# Antibody edits against a Planctomycetota domain protein

The target was the gamma-butyrobetaine hydroxylase-like N-terminal domain-containing protein from Planctomycetota.

Target sequence: MNTNTPKVITKSDPARISIAWADGQSSSYSAAELRRICPCAHCVDELTGRKLLDPKTVPQDLLHRQVRLVGRYALRIEFSDGHQTGLYQFDFLRSHAPVDSAPTSGGTSQDQ

Starting antibody Fv: VH: QVQLVQSGAEVKKPGASVKVSCKASGYTFTDNTIHWVRQAPGQGLEYMGWILVSSSITNYAQKFQGRVTMTRDTSISTVYMEVRRLRSDDTAVYYCATHHFFVYVWGQGTLVTVSS VL: DIVMTQSPSSLSASVGDRVTITCRASQNIDDDLHWYQHEPGKAPKLLIYAASFRGGGVTSRFSGSGSGTDFTLTISTLQPEDFATYYCLQPDPYSRTFGGGTKVDIK

All structures and effects on binding were inferred by computation, not measured.

## CDR-H3 and the light-chain contacts

Trial 1 looked at H:Y104H/L:F53Y/L:Y94M (H: is the heavy chain, L: the light, and unprefixed residues are the target's, each chain numbered sequentially). H:Y104 grazed T10 and S12, L:F53 lay against K7 and V8, and L:Y94 hydrogen-bonded to R65 and the H64 backbone. Predicted call: weaker binding than the start. No reliable pose emerged. Methionine cannot replace tyrosine's hydroxyl bonds, one possible cause.

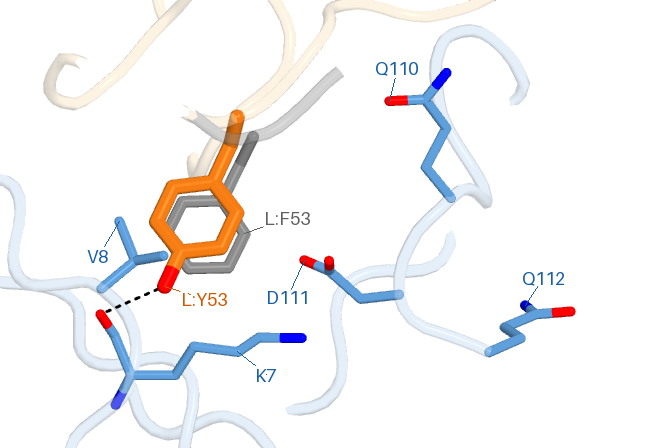
L:F53Y near K7 and V8, with the old side chain gray, the new one orange and target residues blue. Dashes in these pictures mark polar contacts in a single prediction; the text counts only contacts that most of the models share.

Trial 2 made H:F102V/L:D32A/L:Y49D. H:F102 rested on V8, T10 and S18 through A20, L:D32 on K11, and framework residue L:Y49 on V8. The predicted interaction suffered badly, and the complex could not be placed with confidence. Removing an acid beside a lysine and adding one beside a valine may both have hurt.

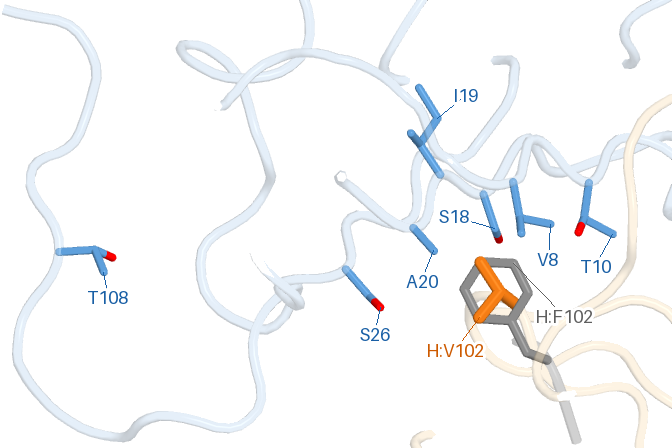
H:F102V with V8, T10, S18, I19 and A20.

Trial 3 made H:F102E/H:V103L/L:D32E. H:F102 again began on the patch around V8 and T10, H:V103 brushed T108, and L:D32 touched K11. Under these edits, predicted binding was better, and the variant became the running best. H:E102 hydrogen-bonded to T10, H:L103 had no lasting contact, and L:E32 formed a salt bridge with K11. Glutamate's extra methylene probably brought the charge within reach, though no edit was tested alone.

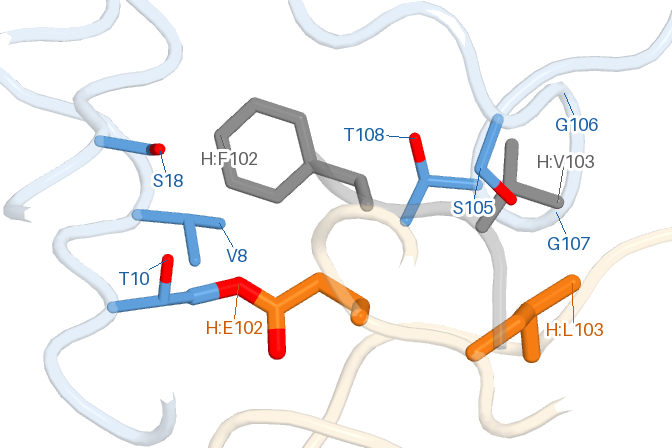
H:F102E/H:V103L near V8, T10 and S18.

Trial 4 looked at H:Y104F/L:P91G, where both old residues only skimmed S12. Predicted call: reduced binding. H:F104 held no contact, L:G91 still skimmed S12, and the antibody shifted, breaking the salt bridge from L:E32 to K11. That loss may explain the decline.

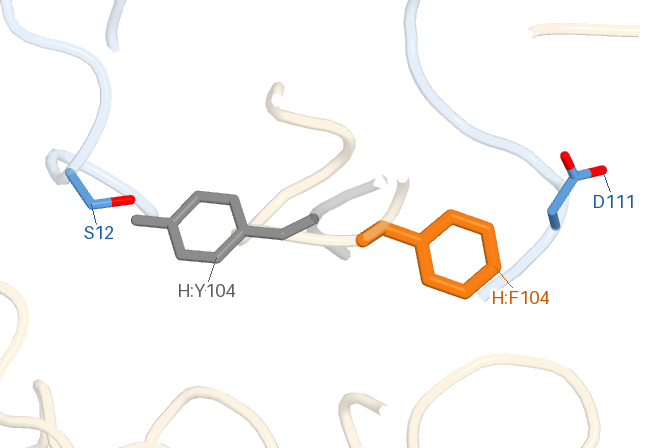
H:Y104F with S12 and D111.

Trial 5 made H:F101G/H:Y104Q/L:F53H. H:F101 lay on S18 and P103, H:Y104 grazed S12, and L:F53 covered K7 and V8. The predicted interaction benefited, and all three edits were carried forward. L:H53 kept the same partners, H:G101 only brushed S12 and S105, and H:Q104 had none. The contacts did not explain the gain, but the two CDR-H3 rings appeared dispensable.

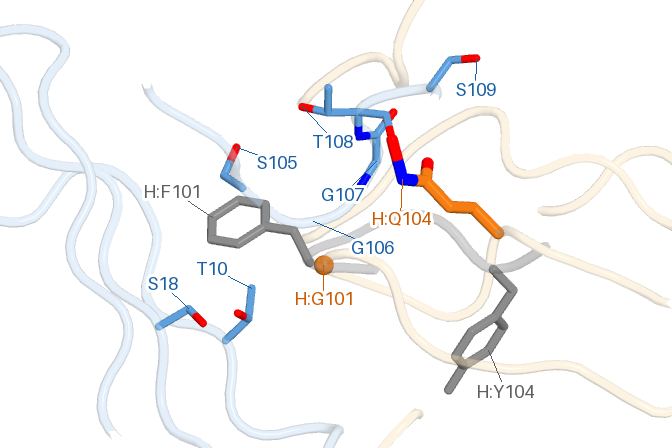
H:F101G/H:Y104Q near T10, S18 and S105.

## CDR-L3 and the start of CDR-H3

Trial 6 made L:Y94L/L:R96H. L:Y94 lay against H64 and R65 and hydrogen-bonded to the H64 backbone, while L:R96 bonded to the S12 backbone. Under this pair, predicted binding was far worse, with no dependable pose. Leucine has no side-chain donor and histidine lacks arginine's reach, so both bonds were plausibly lost.

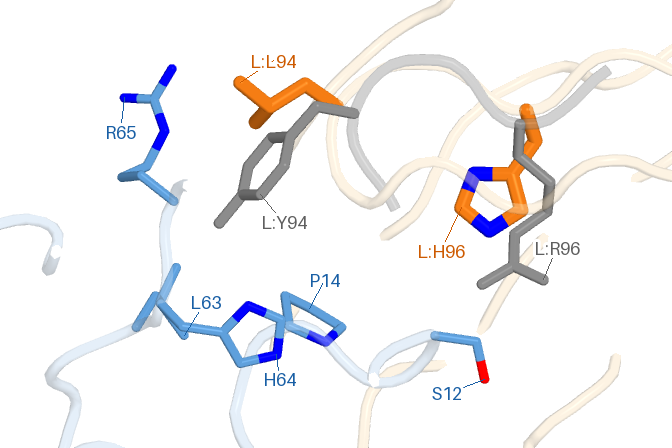
L:Y94L/L:R96H, laid onto the earlier design's pose, with S12, H64 and R65.

Trial 7 looked at H:H99L/H:H100Q. H:H99 sat against S12 and D13, while H:H100 had no regular partner. Predicted call: enhanced binding, making this the running best. H:L99 rested on D13 and H:Q100 stayed free. Leucine may have fitted this target loop better, but no new contact accounted for the improvement.

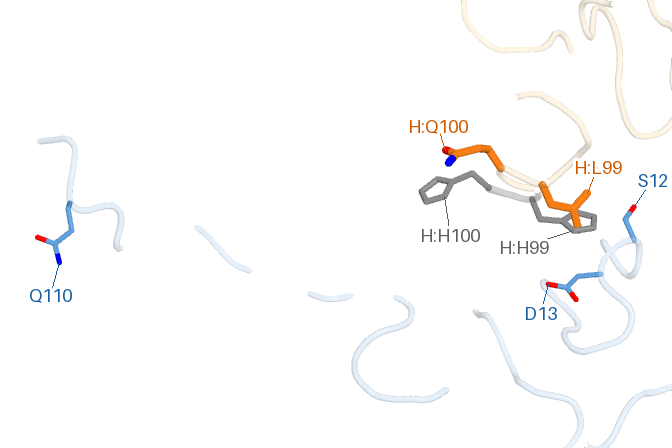
H:H99L/H:H100Q near S12 and D13.

## Around P14 and D61

Trial 8 made H:I57L/L:H53L/L:P93W. H:I57 lay on D61 and L63, L:H53 on K7 and V8, and L:P93 on S12 and P14. The predicted interaction suffered severely, and no convincing pose remained. Tryptophan may have been too bulky for a spot where a compact proline met the target loop.

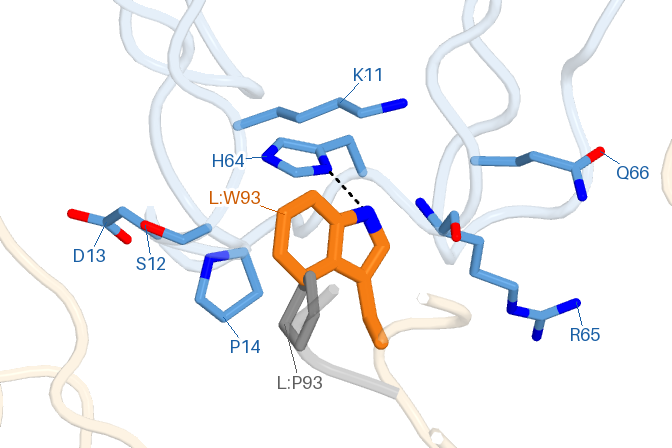
L:P93W with S12, P14 and R65.

Trial 9 made H:T33A/H:I57L/L:A50L. H:T33 touched P14, H:I57 touched D61 and L63, and L:A50 grazed V8. Under these edits, predicted binding was much worse, again without a trustworthy pose. Alanine offered P14 less surface, and leucine may have crowded V8. H:I57L, shared with trial 8, was also suspect.

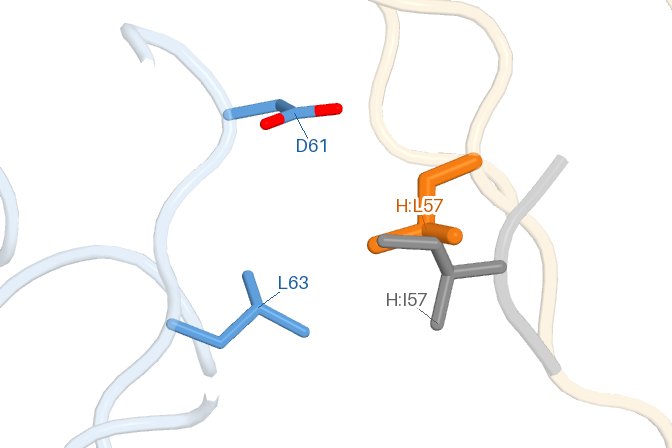
H:I57L with D61 and L63.

## CDR-L1 and the K11 loop

Trial 10 looked at H:L99S/L:D31G/L:E32S. H:L99 rested on D13, L:D31 brushed K7, and L:E32 paired with K11. Predicted call: greatly reduced binding. In a shifted pose, H:S99 gained a hydrogen bond to D13, L:G31 lost contact, and L:S32 hardly reached K11. The new bond probably could not make up for the missing salt bridge.

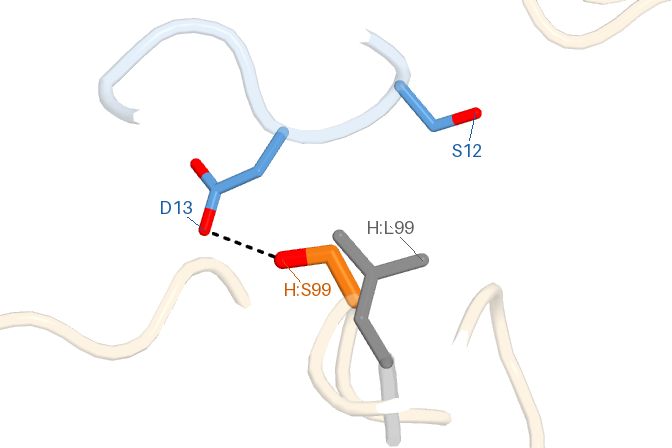
H:L99S with S12 and D13.

Trial 11 made H:D31S/H:Q104F/L:P91G. Neither heavy-chain residue had a steady partner, and L:P91 skimmed S12. The predicted interaction suffered heavily. Contacts at the edited positions were unchanged, yet the pose moved and L:E32 lost its salt bridge to K11. This echoed trial 4, which also combined H:F104 with L:G91, suggesting an indirect effect on the loops.

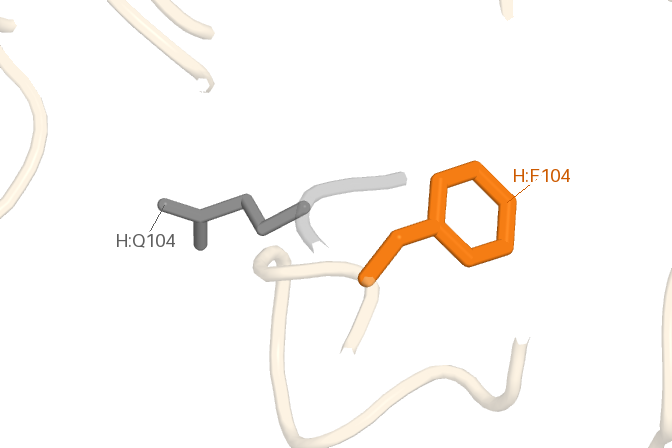
H:Q104F, with no target residue close enough to be drawn.

Trial 12 made H:S54N/L:D30E/L:P91G. H:S54 and L:D30 held no lasting contacts, and L:P91 lightly touched S12. Under these edits, predicted binding was better, and the variant became the running best. The pose shifted, and L:E30 formed a salt bridge with K11, lay against R68 and hydrogen-bonded to the L69 backbone. H:N54 stayed free and L:G91 still grazed S12, while H:L52 gained A15 and H:L99 gained S12. The longer acid was the likeliest contributor, though not isolated. L:P91G was evidently tolerable here, without H:F104.

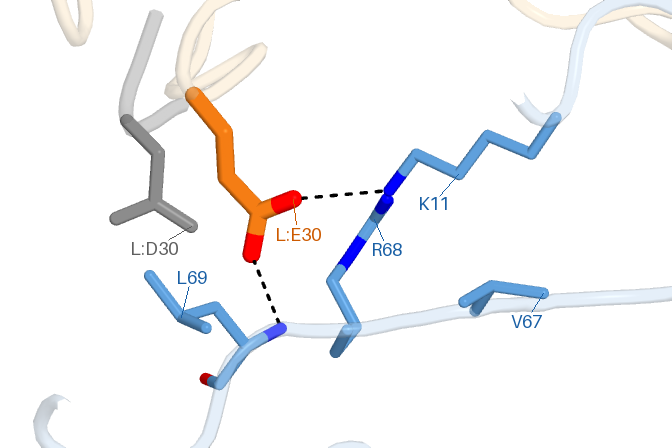
L:D30E with K11, V67, R68 and L69.

## The heavy-chain loops and their neighbors

Trial 13 looked at H:N32Y/H:I57R/H:Q100H. Only H:I57 had steady partners, D61 and L63. Predicted call: reduced binding. H:R57 kept both and bonded to the D61 backbone, H:Y32 met R16 and P103, and H:H100 hydrogen-bonded to S18 and the D13 backbone. H:D31 also paired with R16. However, the shifted pose pulled H:L99 off S12 and D13 and broke a bond from H:E102 to S12. That central grip seemed to matter more than the added contacts.

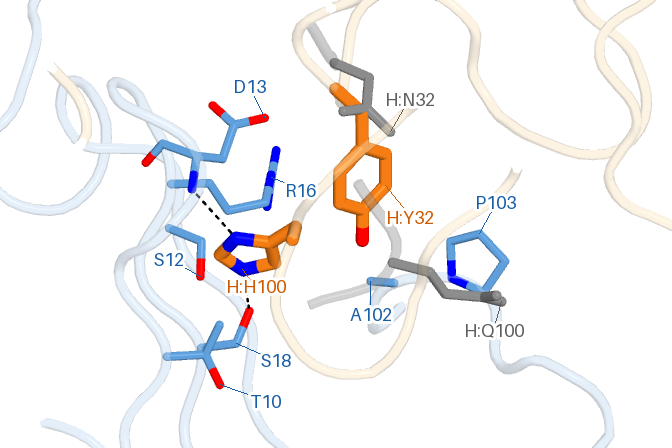
H:Q100H/H:N32Y near D13, R16, S18 and P103, with the old binder laid onto the new pose.

Trial 14 made H:T33A/H:I57R/H:E102L. H:T33 touched P14, H:I57 lay on D61 and L63, and H:E102 hydrogen-bonded to S12. The predicted interaction suffered greatly, leaving no credible pose. Leucine could not keep the S12 bond, and H:T33A had now twice accompanied a lost pose, hinting that P14 needed the threonine.

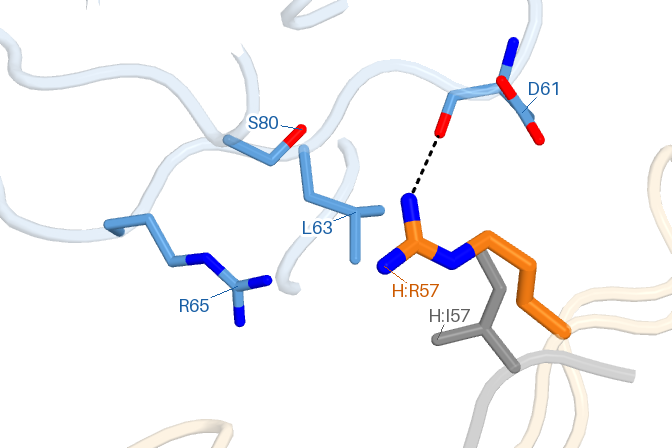
H:I57R with D61, L63 and R65.

Trial 15 made H:I57R/H:E102L/L:P93G. H:I57 began on D61 and L63, H:E102 on S12, and L:P93 on P14. Under these edits, predicted binding was worse. H:R57 again bonded to the D61 backbone, H:L102 touched S12 without bonding, and L:G93 left P14 to graze R65. The pose moved, giving L:D92 a salt bridge with R68 but separating H:L99 from S12 and D13, which probably outweighed it. The milder decline than in trial 14 added to the suspicion of H:T33A.

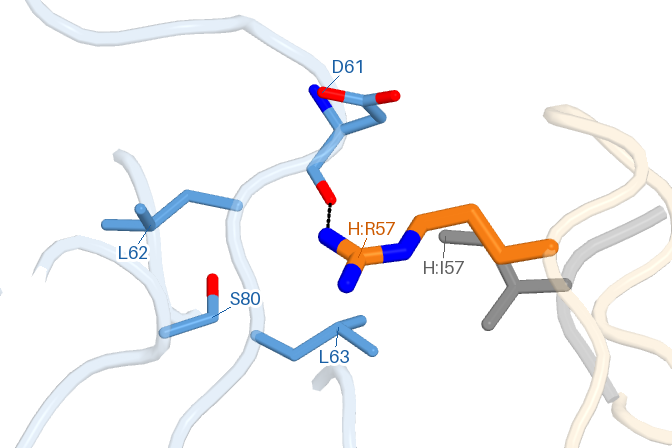
H:I57R with D61, L62 and L63.

Trial 16 looked at H:L99A/H:E102V/L:R96K. H:L99 covered S12 and D13, H:E102 bonded to S12, and L:R96 to its backbone. Predicted call: sharply reduced binding. L:K96 kept the backbone bond, but H:A99 and H:V102 only brushed D13 and S12, respectively. The pose shifted and L:E30 left R68. The shorter CDR-H3 side chains likely held the target loop too loosely.

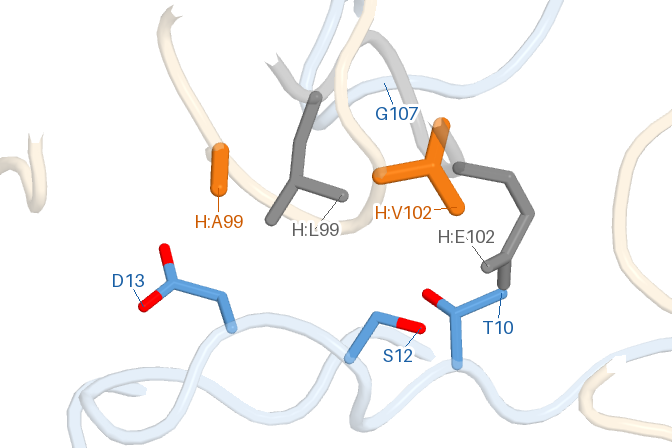
H:L99A/H:E102V with T10, S12 and D13.

Trial 17 made H:F29D/H:L52R/L:E30L. H:F29 had no steady target contact, H:L52 touched A15, and L:E30 engaged K11, R68 and L69. The predicted interaction suffered badly. In a shifted pose, H:R52 formed salt bridges with D13 and D61, H:D29 grazed T108 and Q110, and L:L30 lay on I9 and L69 without pairing with K11. Losing that charge pair may have been costly. H:F29 also usually supports CDR-H1 from within, a role that suits aspartate poorly.

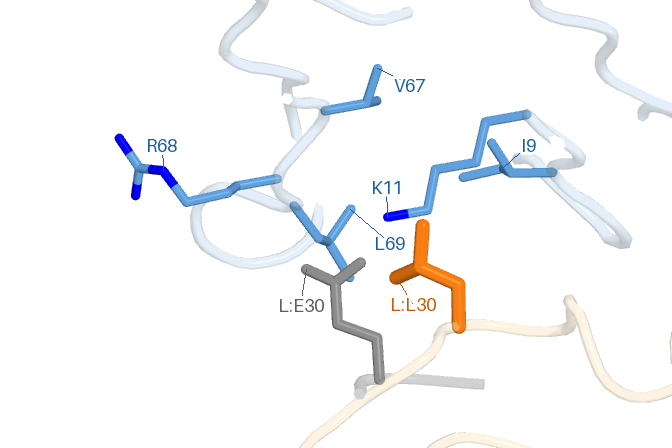
L:E30L with I9, K11, R68 and L69.

## The whole interface

The best design came from trial 12 and also carried the edits of trials 3, 5 and 7. Its predicted binding was far better than the start's, with a confidently modelled interface.

Final design: VH: QVQLVQSGAEVKKPGASVKVSCKASGYTFTDNTIHWVRQAPGQGLEYMGWILVNSSITNYAQKFQGRVTMTRDTSISTVYMEVRRLRSDDTAVYYCATLQGELQVWGQGTLVTVSS VL: DIVMTQSPSSLSASVGDRVTITCRASQNIEDELHWYQHEPGKAPKLLIYAASHRGGGVTSRFSGSGSGTDFTLTISTLQPEDFATYYCLQGDPYSRTFGGGTKVDIK

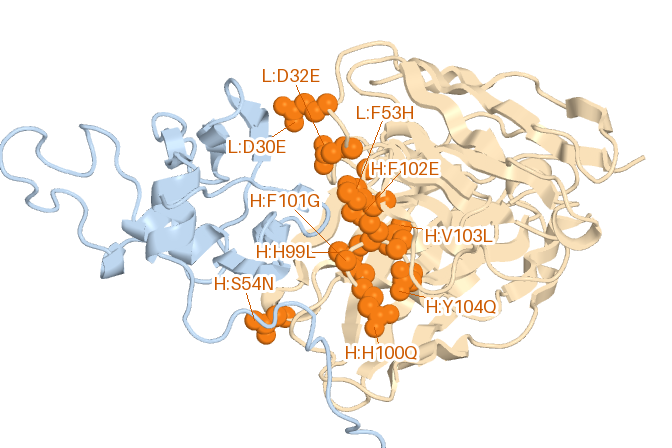
The final complex, with the target pale blue, the binder pale orange and side chains that differ from the start as orange spheres.

The predictions favored a binder centered on the target's K11 to A15 loop, although edits always came in groups, leaving individual contributions uncertain. K11 was best met by long acidic side chains, L:E30 and L:E32, with L:E30 also reaching the strand at R68 and L69. S12 suited hydrogen-bonding partners at H:E102 and L:R96, backed by a medium-sized side chain, H:L99, against S12 and D13. P14 was cradled by H:T33, H:W50 and L:P93, and A15 met H:L52. At the edges, the favored design kept rings on V8 (L:Y49 and L:H53), isoleucine on D61 and L63 (H:I57), and a hydrogen-bonding aromatic at H64 and R65 (L:Y94).

The predictions disfavored variants that removed the acids near K11, shrank H:L99 or H:T33, put aliphatic residues at H:102 or L:94, replaced H:I57 or L:P93, or placed phenylalanine at H:104. New polar contacts did not compensate when the pose lost its hold on K11, S12 and D13.